The target is 2-oxo-4-hydroxy-4-carboxy-5-ureidoimidazoline decarboxylase from Acidiphilium, and the binder is a 64-residue minibinder.

Target sequence: MNAAQTEADALIDRLNRMNRADFIDTLADIYEHSPWVAEQAASLRPFETTEAMAATMQTIVHRASAETQMELLRAHPELGRGGNLTTHSNSEQRYAGFDRLTPDIAETLAALNRAYRAKFGFPFIVAVRGQKDSLAIIAQIERRLANDPDTEAATAIDEVGKIARFRLDRLSQPER
Starting binder: MESESESESDEEKLLKRLKKIIKVLLKAYGNSGEGRYFLRKIIRRYAKRFPDYNFSPLFEFVKN

Computed backbone of the complex, before any changes:
């Protein structure tokens, strides 16, 4: 058993034994500003694995009303904008290099973000883990702007799930 | 010394992408005056960084 698996086993055991308030507090920001996902997951304990918990949380999101899903999407920060980001969002944007954009790239991203928000009603959402190039992310906005609104909302919900999974994986690491 | 890479430079990739981005944004803004203003602003930023590249075709494309 490797160290990563031992840390994941320890995390899920702790999460299953926490009181409800502590469980919700620990997981409140896994889905951006959406502690209701953690609130519902708390009622479905115990989980056998972190993977099972992550899948349950994403199912909770998929079964939520379209309005609740839209509120989840709208709660996310815009890529490439500074300001008061959650610790998770700030770390994610620094990894992708969004804190060091040249003026021309920054203006391009701002215009694409504006067009995306005007069309879909929520900010562009992409799981940035594994993305090292702002140009690759800009290309993704370009492609996704062509989607119809229902397709794009579903795509964005899937990206939210990937972000949530990255955040859960980071909780199992000993550096916290 | 070492031969130059045959792959497209980062600069060439960026400038090719700029053409696609301008087309997408113009469509998304519905050919509006506000949209054309933002597009000219973007092109001017790139022109500052790439002074040897001819941006006149892009400026003509977004001219109102």
């Amino acid at each position: 058993m490797n160290a990563a698996q031992t840390e994941a086993d320890a995390l899920i055991d702790r999460l299953n034994r926490m009181n409800r308030a502590d469980f919700i507090d620990t997981l409140a920001d896994i889905y951006e500003h959406s502690p209701w996902v953690a609130e519902q997951a708390a009622s479905l304990r115990p989980f056998e694995t972190t993977e099972a918990m992550a899948a349950t949380m994403q199912t909770i999101v998929h079964r939520a009303s379209a309005e609740t899903q839209m509120e989840l999407l709208r709660a996310h920060p815009e890529l490439g904008r500074g300001g008061n980001l959650t610790t998770h969002s700030n770390s994610e944007q620094r990894y992708a290099g969004f804190d060091r954009l040249t003026p021309d790239i920054a203006e391009t991203l701002a215009a694409l973000n504006r067009a995306y928000r005007a069309k879909f009603g929520f900010p562009f959402i992409v799981a940035v883990r594994g993305q090292k190039d702002s140009l690759a992310i800009i290309a993704q906005i370009e492609r996704r702007l062509a989607n119809d609104p229902d397709t794009e909302a579903a795509t964005a919900i899937d990206e939210v799930g990937k972000i949530a999974r990255f955040r859960l994986d980071r909780l199992s690491q000993p550096e916290r | 010394m070492e031969s130059e890479s045959e792959s497209e430079s980062d600069e060439e990739k960026l400038l090719k992408r700029l053409k696609k981005i301008i087309k997408v944004l113009l469509k998304a803004y519905g050919n509006s005056g506000e949209g054309r203003y933002f597009l000219r602003k973007i092109i001017r930023r790139y022109a500052k960084r790439f002074p040897d590249y001819n941006f006149s075709p892009l400026f003509e494309f977004v001219k109102n």

Everything below is computed: a structure prediction model's interface score decided whether each change counted as a gain or a loss, and nothing was measured in an assay.

The first round tried K20->G on helix 1 of the binder. Binding of the target by this binder after that replacement was predicted to have deteriorated. K20 had rested against the target's E142, a pairing of opposite charges that suits lysine. Glycine has no side chain to offer there, and it also tends to loosen a helix, which may be why the model no longer placed the binder with confidence. K20 stayed.

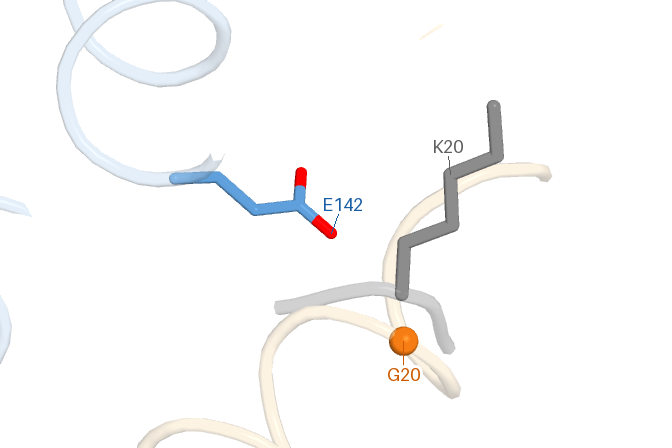
K20->G on the binder, with the old side chain in gray, the new one in orange and the target's E142 in blue. Dashes in these pictures mark polar contacts in a single prediction; the description keeps to bonds found in a majority of the models.

Next came R49->Y, on helix 2. Here's what it did to this binder, according to the model: it lowered affinity by a large margin. R49 had lain against the target's D104 and formed a salt bridge with it. Tyrosine is big enough to reach an acid but carries no positive charge to pair with it, and that is the likely problem. No trustworthy pose came back, so there are no new contacts to read. The working design kept R49.

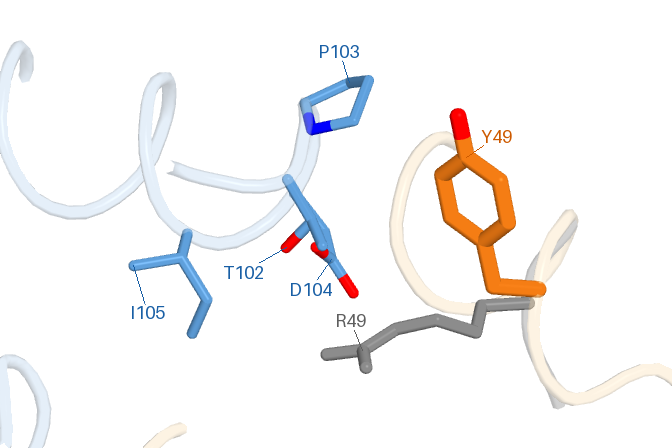
R49->Y laid onto the earlier design's pose, with the target's T102, P103, D104 and I105.

The third round went to the middle of helix 1 with I21->T. It seemed, by prediction, that this replacement was favorable to binding when placed in the working design. I21 had made greasy contacts with the target's T108, L112 and I138. T21 kept the first two, gave up I138 and gained a hydrogen bond to the target's E142. A small side chain with a hydroxyl probably suits this spot, where oily residues and an acid sit side by side. Nearby, R17 picked up contacts with L135 and I138 of the target, while Y46 lost its hydrogen bond to T108. T21 was carried forward.

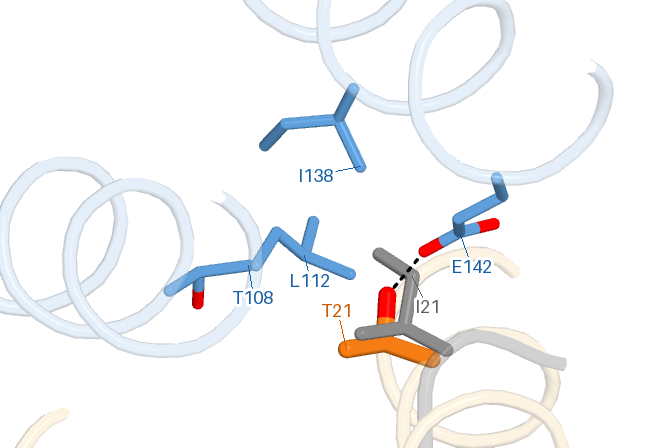
I21->T on the binder, with the target's T108, L112, I138 and E142.

Two helix 2 replacements then went in together, F38->Q and R45->S. Binding to the target was what the model examined for this double variant, and the predicted result was a gain over the working design. F38 had been stacked on the target's R114, and Q38 made a hydrogen bond to it instead. R45 had lain across P103, D104 and E107, and the much shorter S45 touched only D104. Elsewhere, Y46 recovered its hydrogen bond to T108, but the binder's E34 lost a salt bridge with R114. A polar partner for R114 is a plausible part of the gain, though the two changes weren't separated. Both were carried forward.

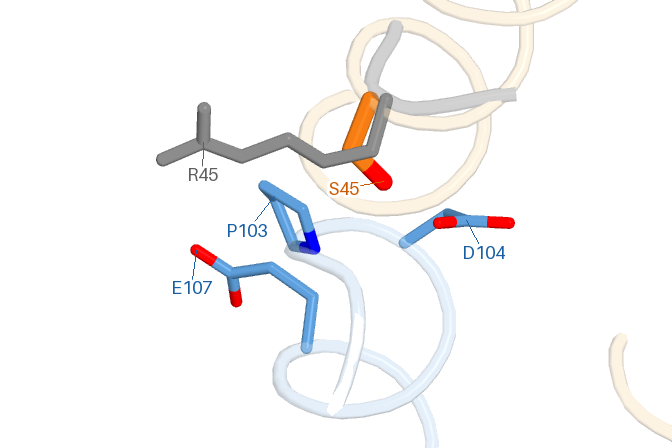
R45->S on the binder, with the target's P103, D104 and E107.

The next round changed four positions at once: R17->Q and Y29->D on helix 1, I42->V and R49->H on helix 2. Binding of the target by this binder after the four replacements was predicted to have deteriorated. Q17 swapped a salt bridge with the target's E142 for a hydrogen bond. D29 gained a salt bridge with R114, V42 still touched E107, and H49 kept only a hydrogen bond and packing at D104, where R49 had a salt bridge. Weaker charge pairing at 17 and 49 is a reasonable suspect, but nothing here isolates it. All four were dropped.

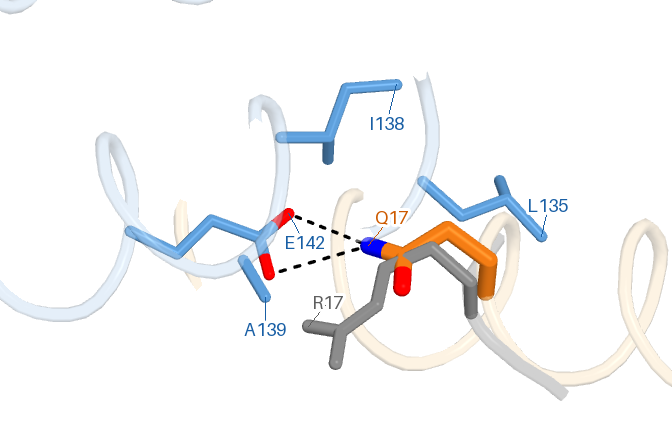
R17->Q on the binder, with the target's L135, I138, A139 and E142.

Then K27->A on helix 1 was paired with Q38->F on helix 2, the second of which put the original phenylalanine back. Here's what the pair did to this binder in the model: it lowered affinity. K27 had no steady contact with the target, and neither did A27. F38 went back to lying on R114 in place of the hydrogen bond from Q38, and Y46 again lost its bond to T108. That fits the idea that R114 prefers a polar neighbor, with the caveat that K27 changed too. Q38 and K27 stayed.

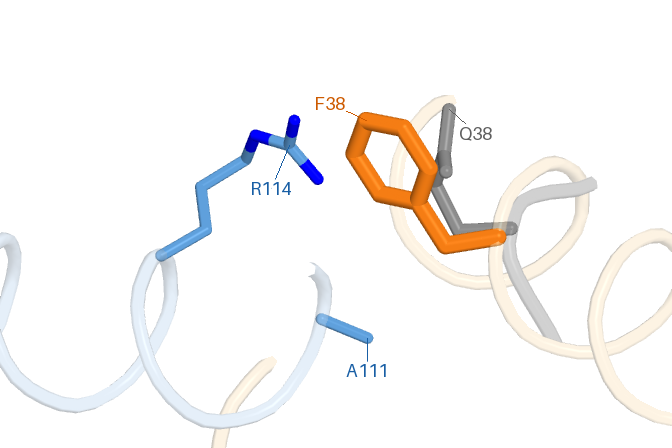
Q38->F on the binder, with the target's A111 and R114.

V24->I, on helix 1, was a small test of size alone. It seemed from the prediction that this replacement, placed in the working design, was inconsequential for binding. V24 had packed on the target's E142, and I24 did the same. The two side chains are both greasy and differ by one carbon, so a near tie isn't surprising. V24 remained for the time being.

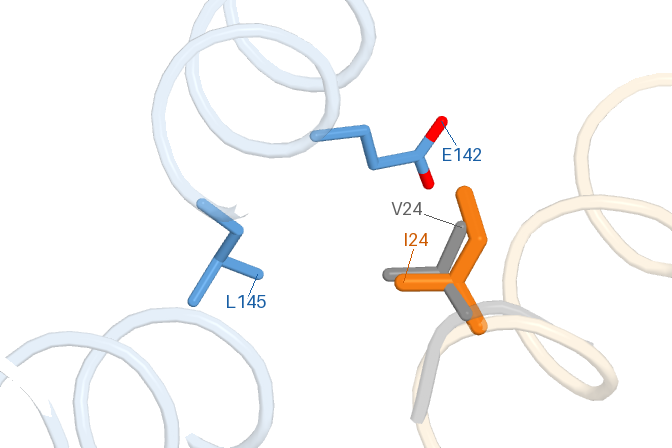
V24->I on the binder, with the target's E142 and L145.

The same V24->I then returned in the company of K41->R and Y46->R on helix 2 and F50->H in the loop after it. Binding to the target was examined for this four-way variant, and the predicted result was a gain over the working design. R46 formed salt bridges with the target's D104 and E107, plus hydrogen bonds to the backbone of D104 and to T108. H50 added a hydrogen bond to D104, which F50 had scarcely touched. I24 now reached L145 as well as E142, while R41 lost the salt bridge K41 had made with E107. Since V24->I did nothing alone, the gain needed at least one of the others, and a positive charge facing two acids is the likeliest contributor. All four were carried forward.

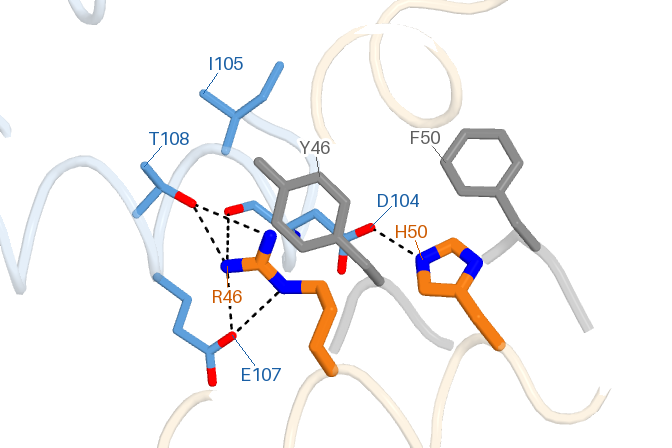
Y46->R and F50->H on the binder, with the target's D104, I105, E107 and T108.

The next pair sat on helix 1: E11->N and T21->K. Binding of the target by this binder after the two replacements was predicted to have deteriorated badly. E11 had been sitting near the target's D104, like charge facing like, so removing its charge looked reasonable on paper. T21 had a hydrogen bond to E142. The new lysine is long and charged, and may have been too much for a spot with oily neighbors, but the model gave no reliable pose and the two changes can't be told apart. E11 and T21 stayed.

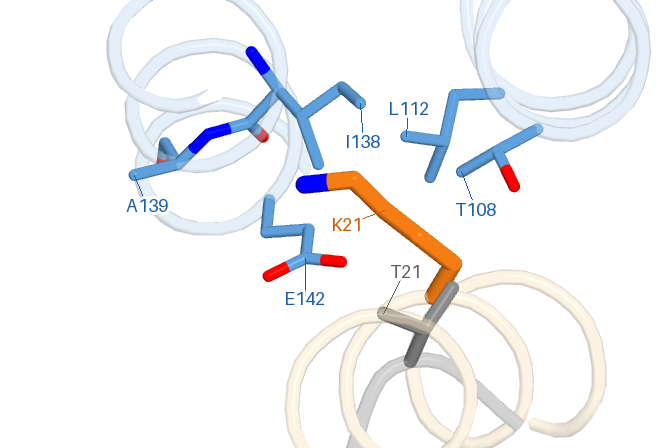
T21->K laid onto the earlier design's pose, with the target's T108, L112, I138, A139 and E142.

Attention came back to helix 2 with R49->M. Here's what it did to this binder, as modelled: it lowered affinity by a lot. In the working design R49 packed on the target's P103 and held salt bridges with both D104 and E107. M49 still touched all three residues, so contact itself wasn't missing. What it lacked was charge, which is the probable reason for the drop. R49 stayed.

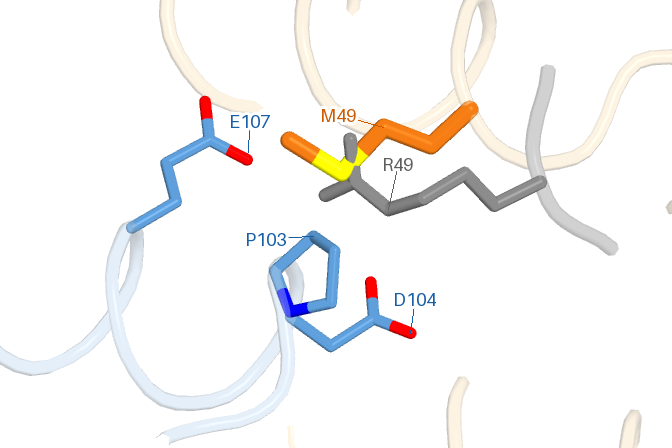
R49->M on the binder, with the target's P103, D104 and E107.

I24->A on helix 1 and R49->D on helix 2 were tried together. It seemed, by prediction, that the pair was strongly unfavorable to binding when placed in the working design. A24 is too short to fill in for I24, which had packed on E142 and L145. D49 puts a negative charge in front of the target's D104 and E107, where repulsion is to be expected. The pose was lost, and the share of each change is unknown. Neither was kept.

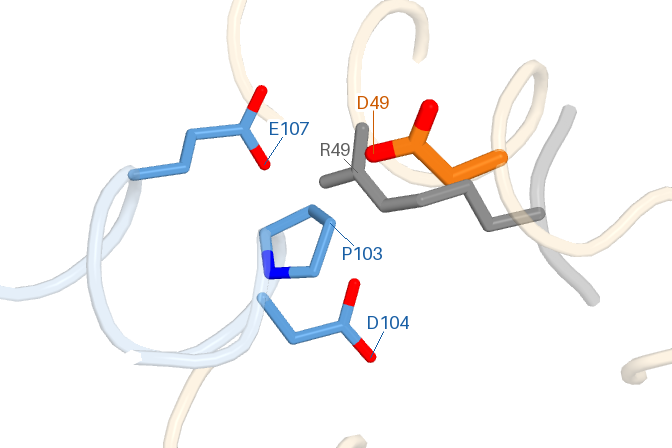
R49->D laid onto the earlier design's pose, with the target's P103, D104 and E107.

R49->E tested the charge reversal without a second change. Binding to the target was examined for this variant, and the predicted result was a large loss relative to the working design. Glutamate is closer to arginine in length than aspartate is, but its charge is still the wrong sign for D104 and E107. Again there was no dependable pose, and R49 stayed.

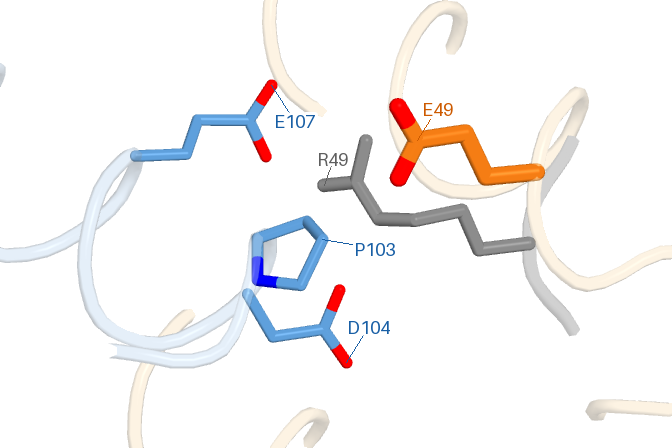
R49->E laid onto the earlier design's pose, with the target's P103, D104 and E107.

Back on helix 1, Y29->E was next. Binding of the target by this binder after that replacement was predicted to have remained comparable. Y29 had packed on the target's A115, and E29 did too. With the one recorded contact preserved, little separated the two. Y29 stayed in the working design.

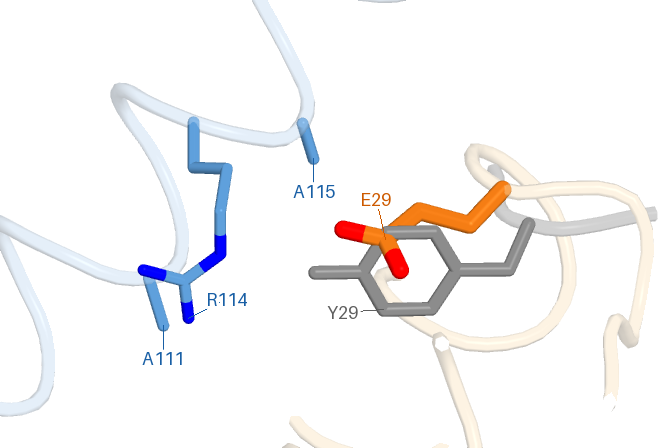
Y29->E on the binder, with the target's A111, R114 and A115.

R49->K kept the positive charge but changed the side chain that carries it. Here's what it did to this binder in the model: it lowered affinity, though less drastically than methionine or glutamate had. K49 held the salt bridge with the target's D104 but lost the one with E107 and the contact with P103. Arginine's broader charged group probably serves two acids better than lysine's does. R49 stayed.

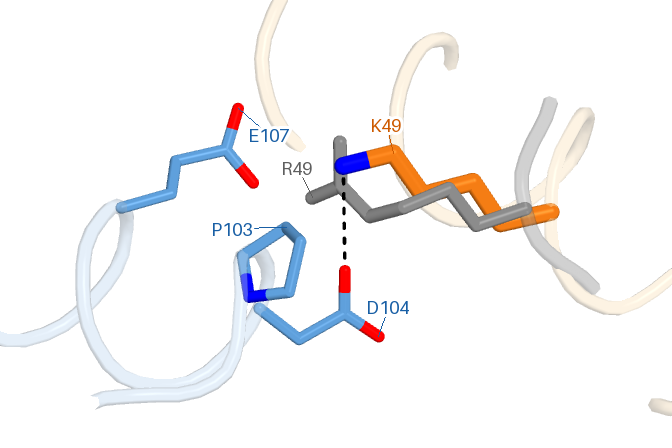
R49->K on the binder, with the target's P103, D104 and E107.

R49->L replaced the arginine with a purely greasy side chain. It seemed from the prediction that this replacement, placed in the working design, was highly unfavorable to binding. Leucine can't answer the charges of D104 and E107, much as with methionine, and this time no confident pose survived either. R49 stayed.

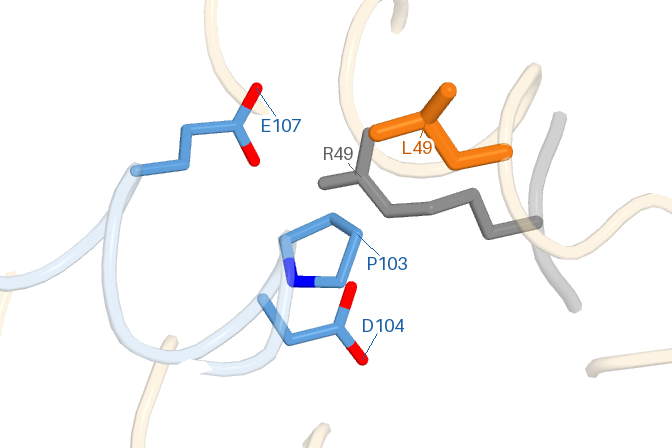
R49->L laid onto the earlier design's pose, with the target's P103, D104 and E107.

L25->A shortened a helix 1 residue that had packed on the target's A111 and L112. Binding to the target was examined for this variant, and the predicted result was a gain over the working design. A25 itself only grazed A115. Around it, though, T21 gained contact with L112, A28 with K119 and Y29 with R114, while E11 no longer sat close to D104. Perhaps the smaller side chain let its neighbors settle better. A25 was carried forward.

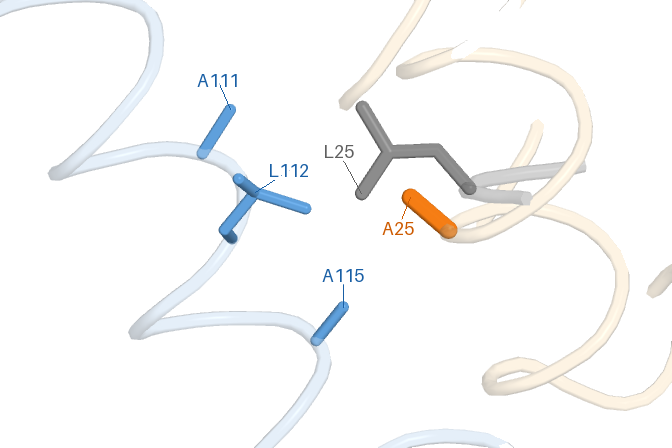
L25->A on the binder, with the target's A111, L112 and A115.

Four replacements followed together: I24->K on helix 1, S45->Q and R49->K on helix 2, and H50->R in the loop. Binding of the target by this binder after all four was predicted to have deteriorated severely. I24 had packed on E142 and L145, S45 had a hydrogen bond to E107, and H50 had one to D104. R49->K had already cost affinity by itself, so it may have contributed here, but without a reliable pose the rest can't be apportioned. None was kept.

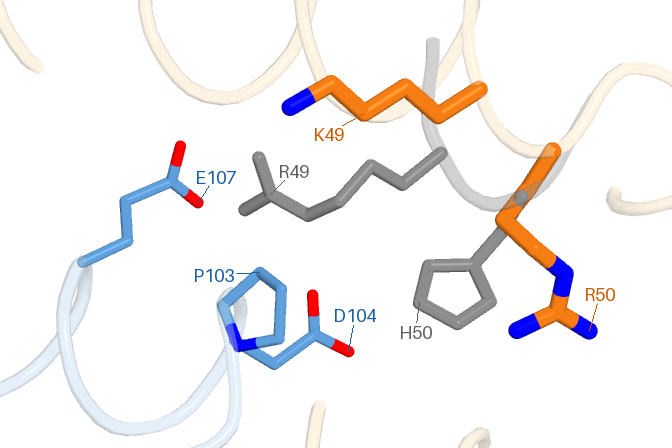
R49->K and H50->R laid onto the earlier design's pose, with the target's P103, D104 and E107.

S9->E sits in the loop ahead of helix 1. Here's what it did to this binder, according to the model: it lowered affinity by a large margin. S9 had no steady contact with the target, and E9 came without a trustworthy pose, so the contacts don't explain this one. S9 stayed.

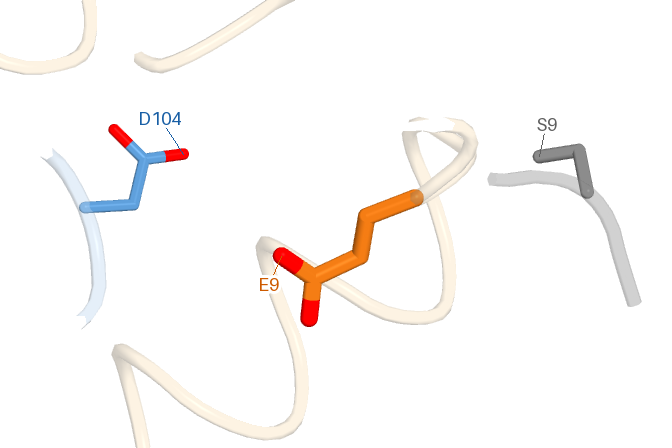
S9->E laid onto the earlier design's pose, with the target's D104.

Another set of four combined K20->E and I24->L on helix 1 with S45->D and R49->Y on helix 2. It seemed, by prediction, that the set was very unfavorable to binding when placed in the working design. Three of the four either added negative charge or removed positive charge opposite the target's acids E142, D104 and E107, which is a likely source of trouble. I24->L was the mild exception, and its own effect is hidden in the mix. All four were dropped.

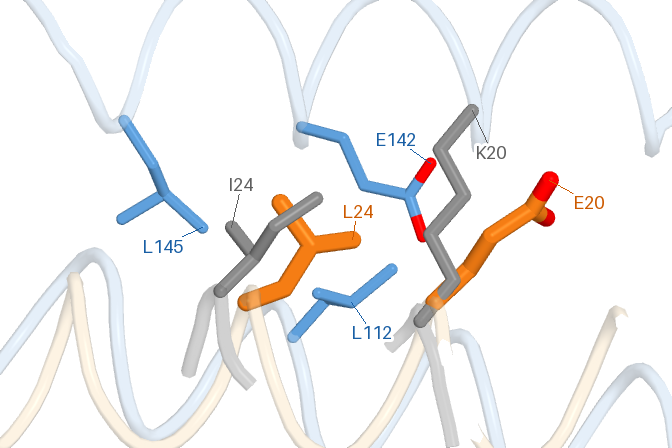
I24->L and K20->E laid onto the earlier design's pose, with the target's L112, E142 and L145.

That leaves the L25->A design as the best overall, predicted to be far better than the starting binder. It carries I21->T, V24->I, L25->A, F38->Q, K41->R, R45->S, Y46->R and F50->H.

Best design: MESESESESDEEKLLKRLKKTIKIALKAYGNSGEGRYQLRRIIRSRAKRHPDYNFSPLFEFVKN

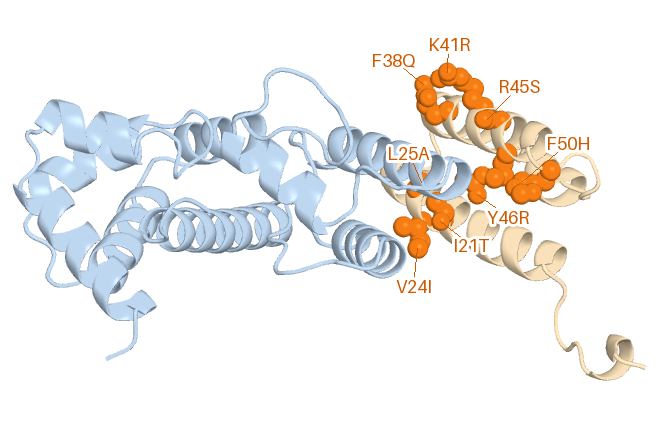
The whole complex, with the target in pale blue, the binder in pale orange and the side chains that differ from the start as orange spheres.

What this target wants from a binder, as far as the predictions go, is positive charge over its acidic patch at D104 and E107. Position 49 is the clearest case: arginine was favored over every alternative tried, lysine alone was a smaller loss than the neutral or acidic residues tried alone, and contact without charge wasn't enough. Arginine at 46 and histidine at 50 appear to help at the same patch, though they arrived together. Near E142, the predictions favor keeping K20 over glycine, and probably R17 as well, with a small polar threonine at 21. Position 24 accepts valine or isoleucine to cover E142 and L145; alanine, lysine and leucine there appeared only in losing combinations. Alanine is preferred to leucine at 25, and 29 tolerates tyrosine or glutamate. Glutamine at 38 looks better than phenylalanine beside R114, and serine at 45 looks suitable, but neither was tested alone. The main thing to avoid is acidic or uncharged side chains at 49. Be wary too of changes at positions that touch nothing, since S9->E was costly for reasons the contacts don't show.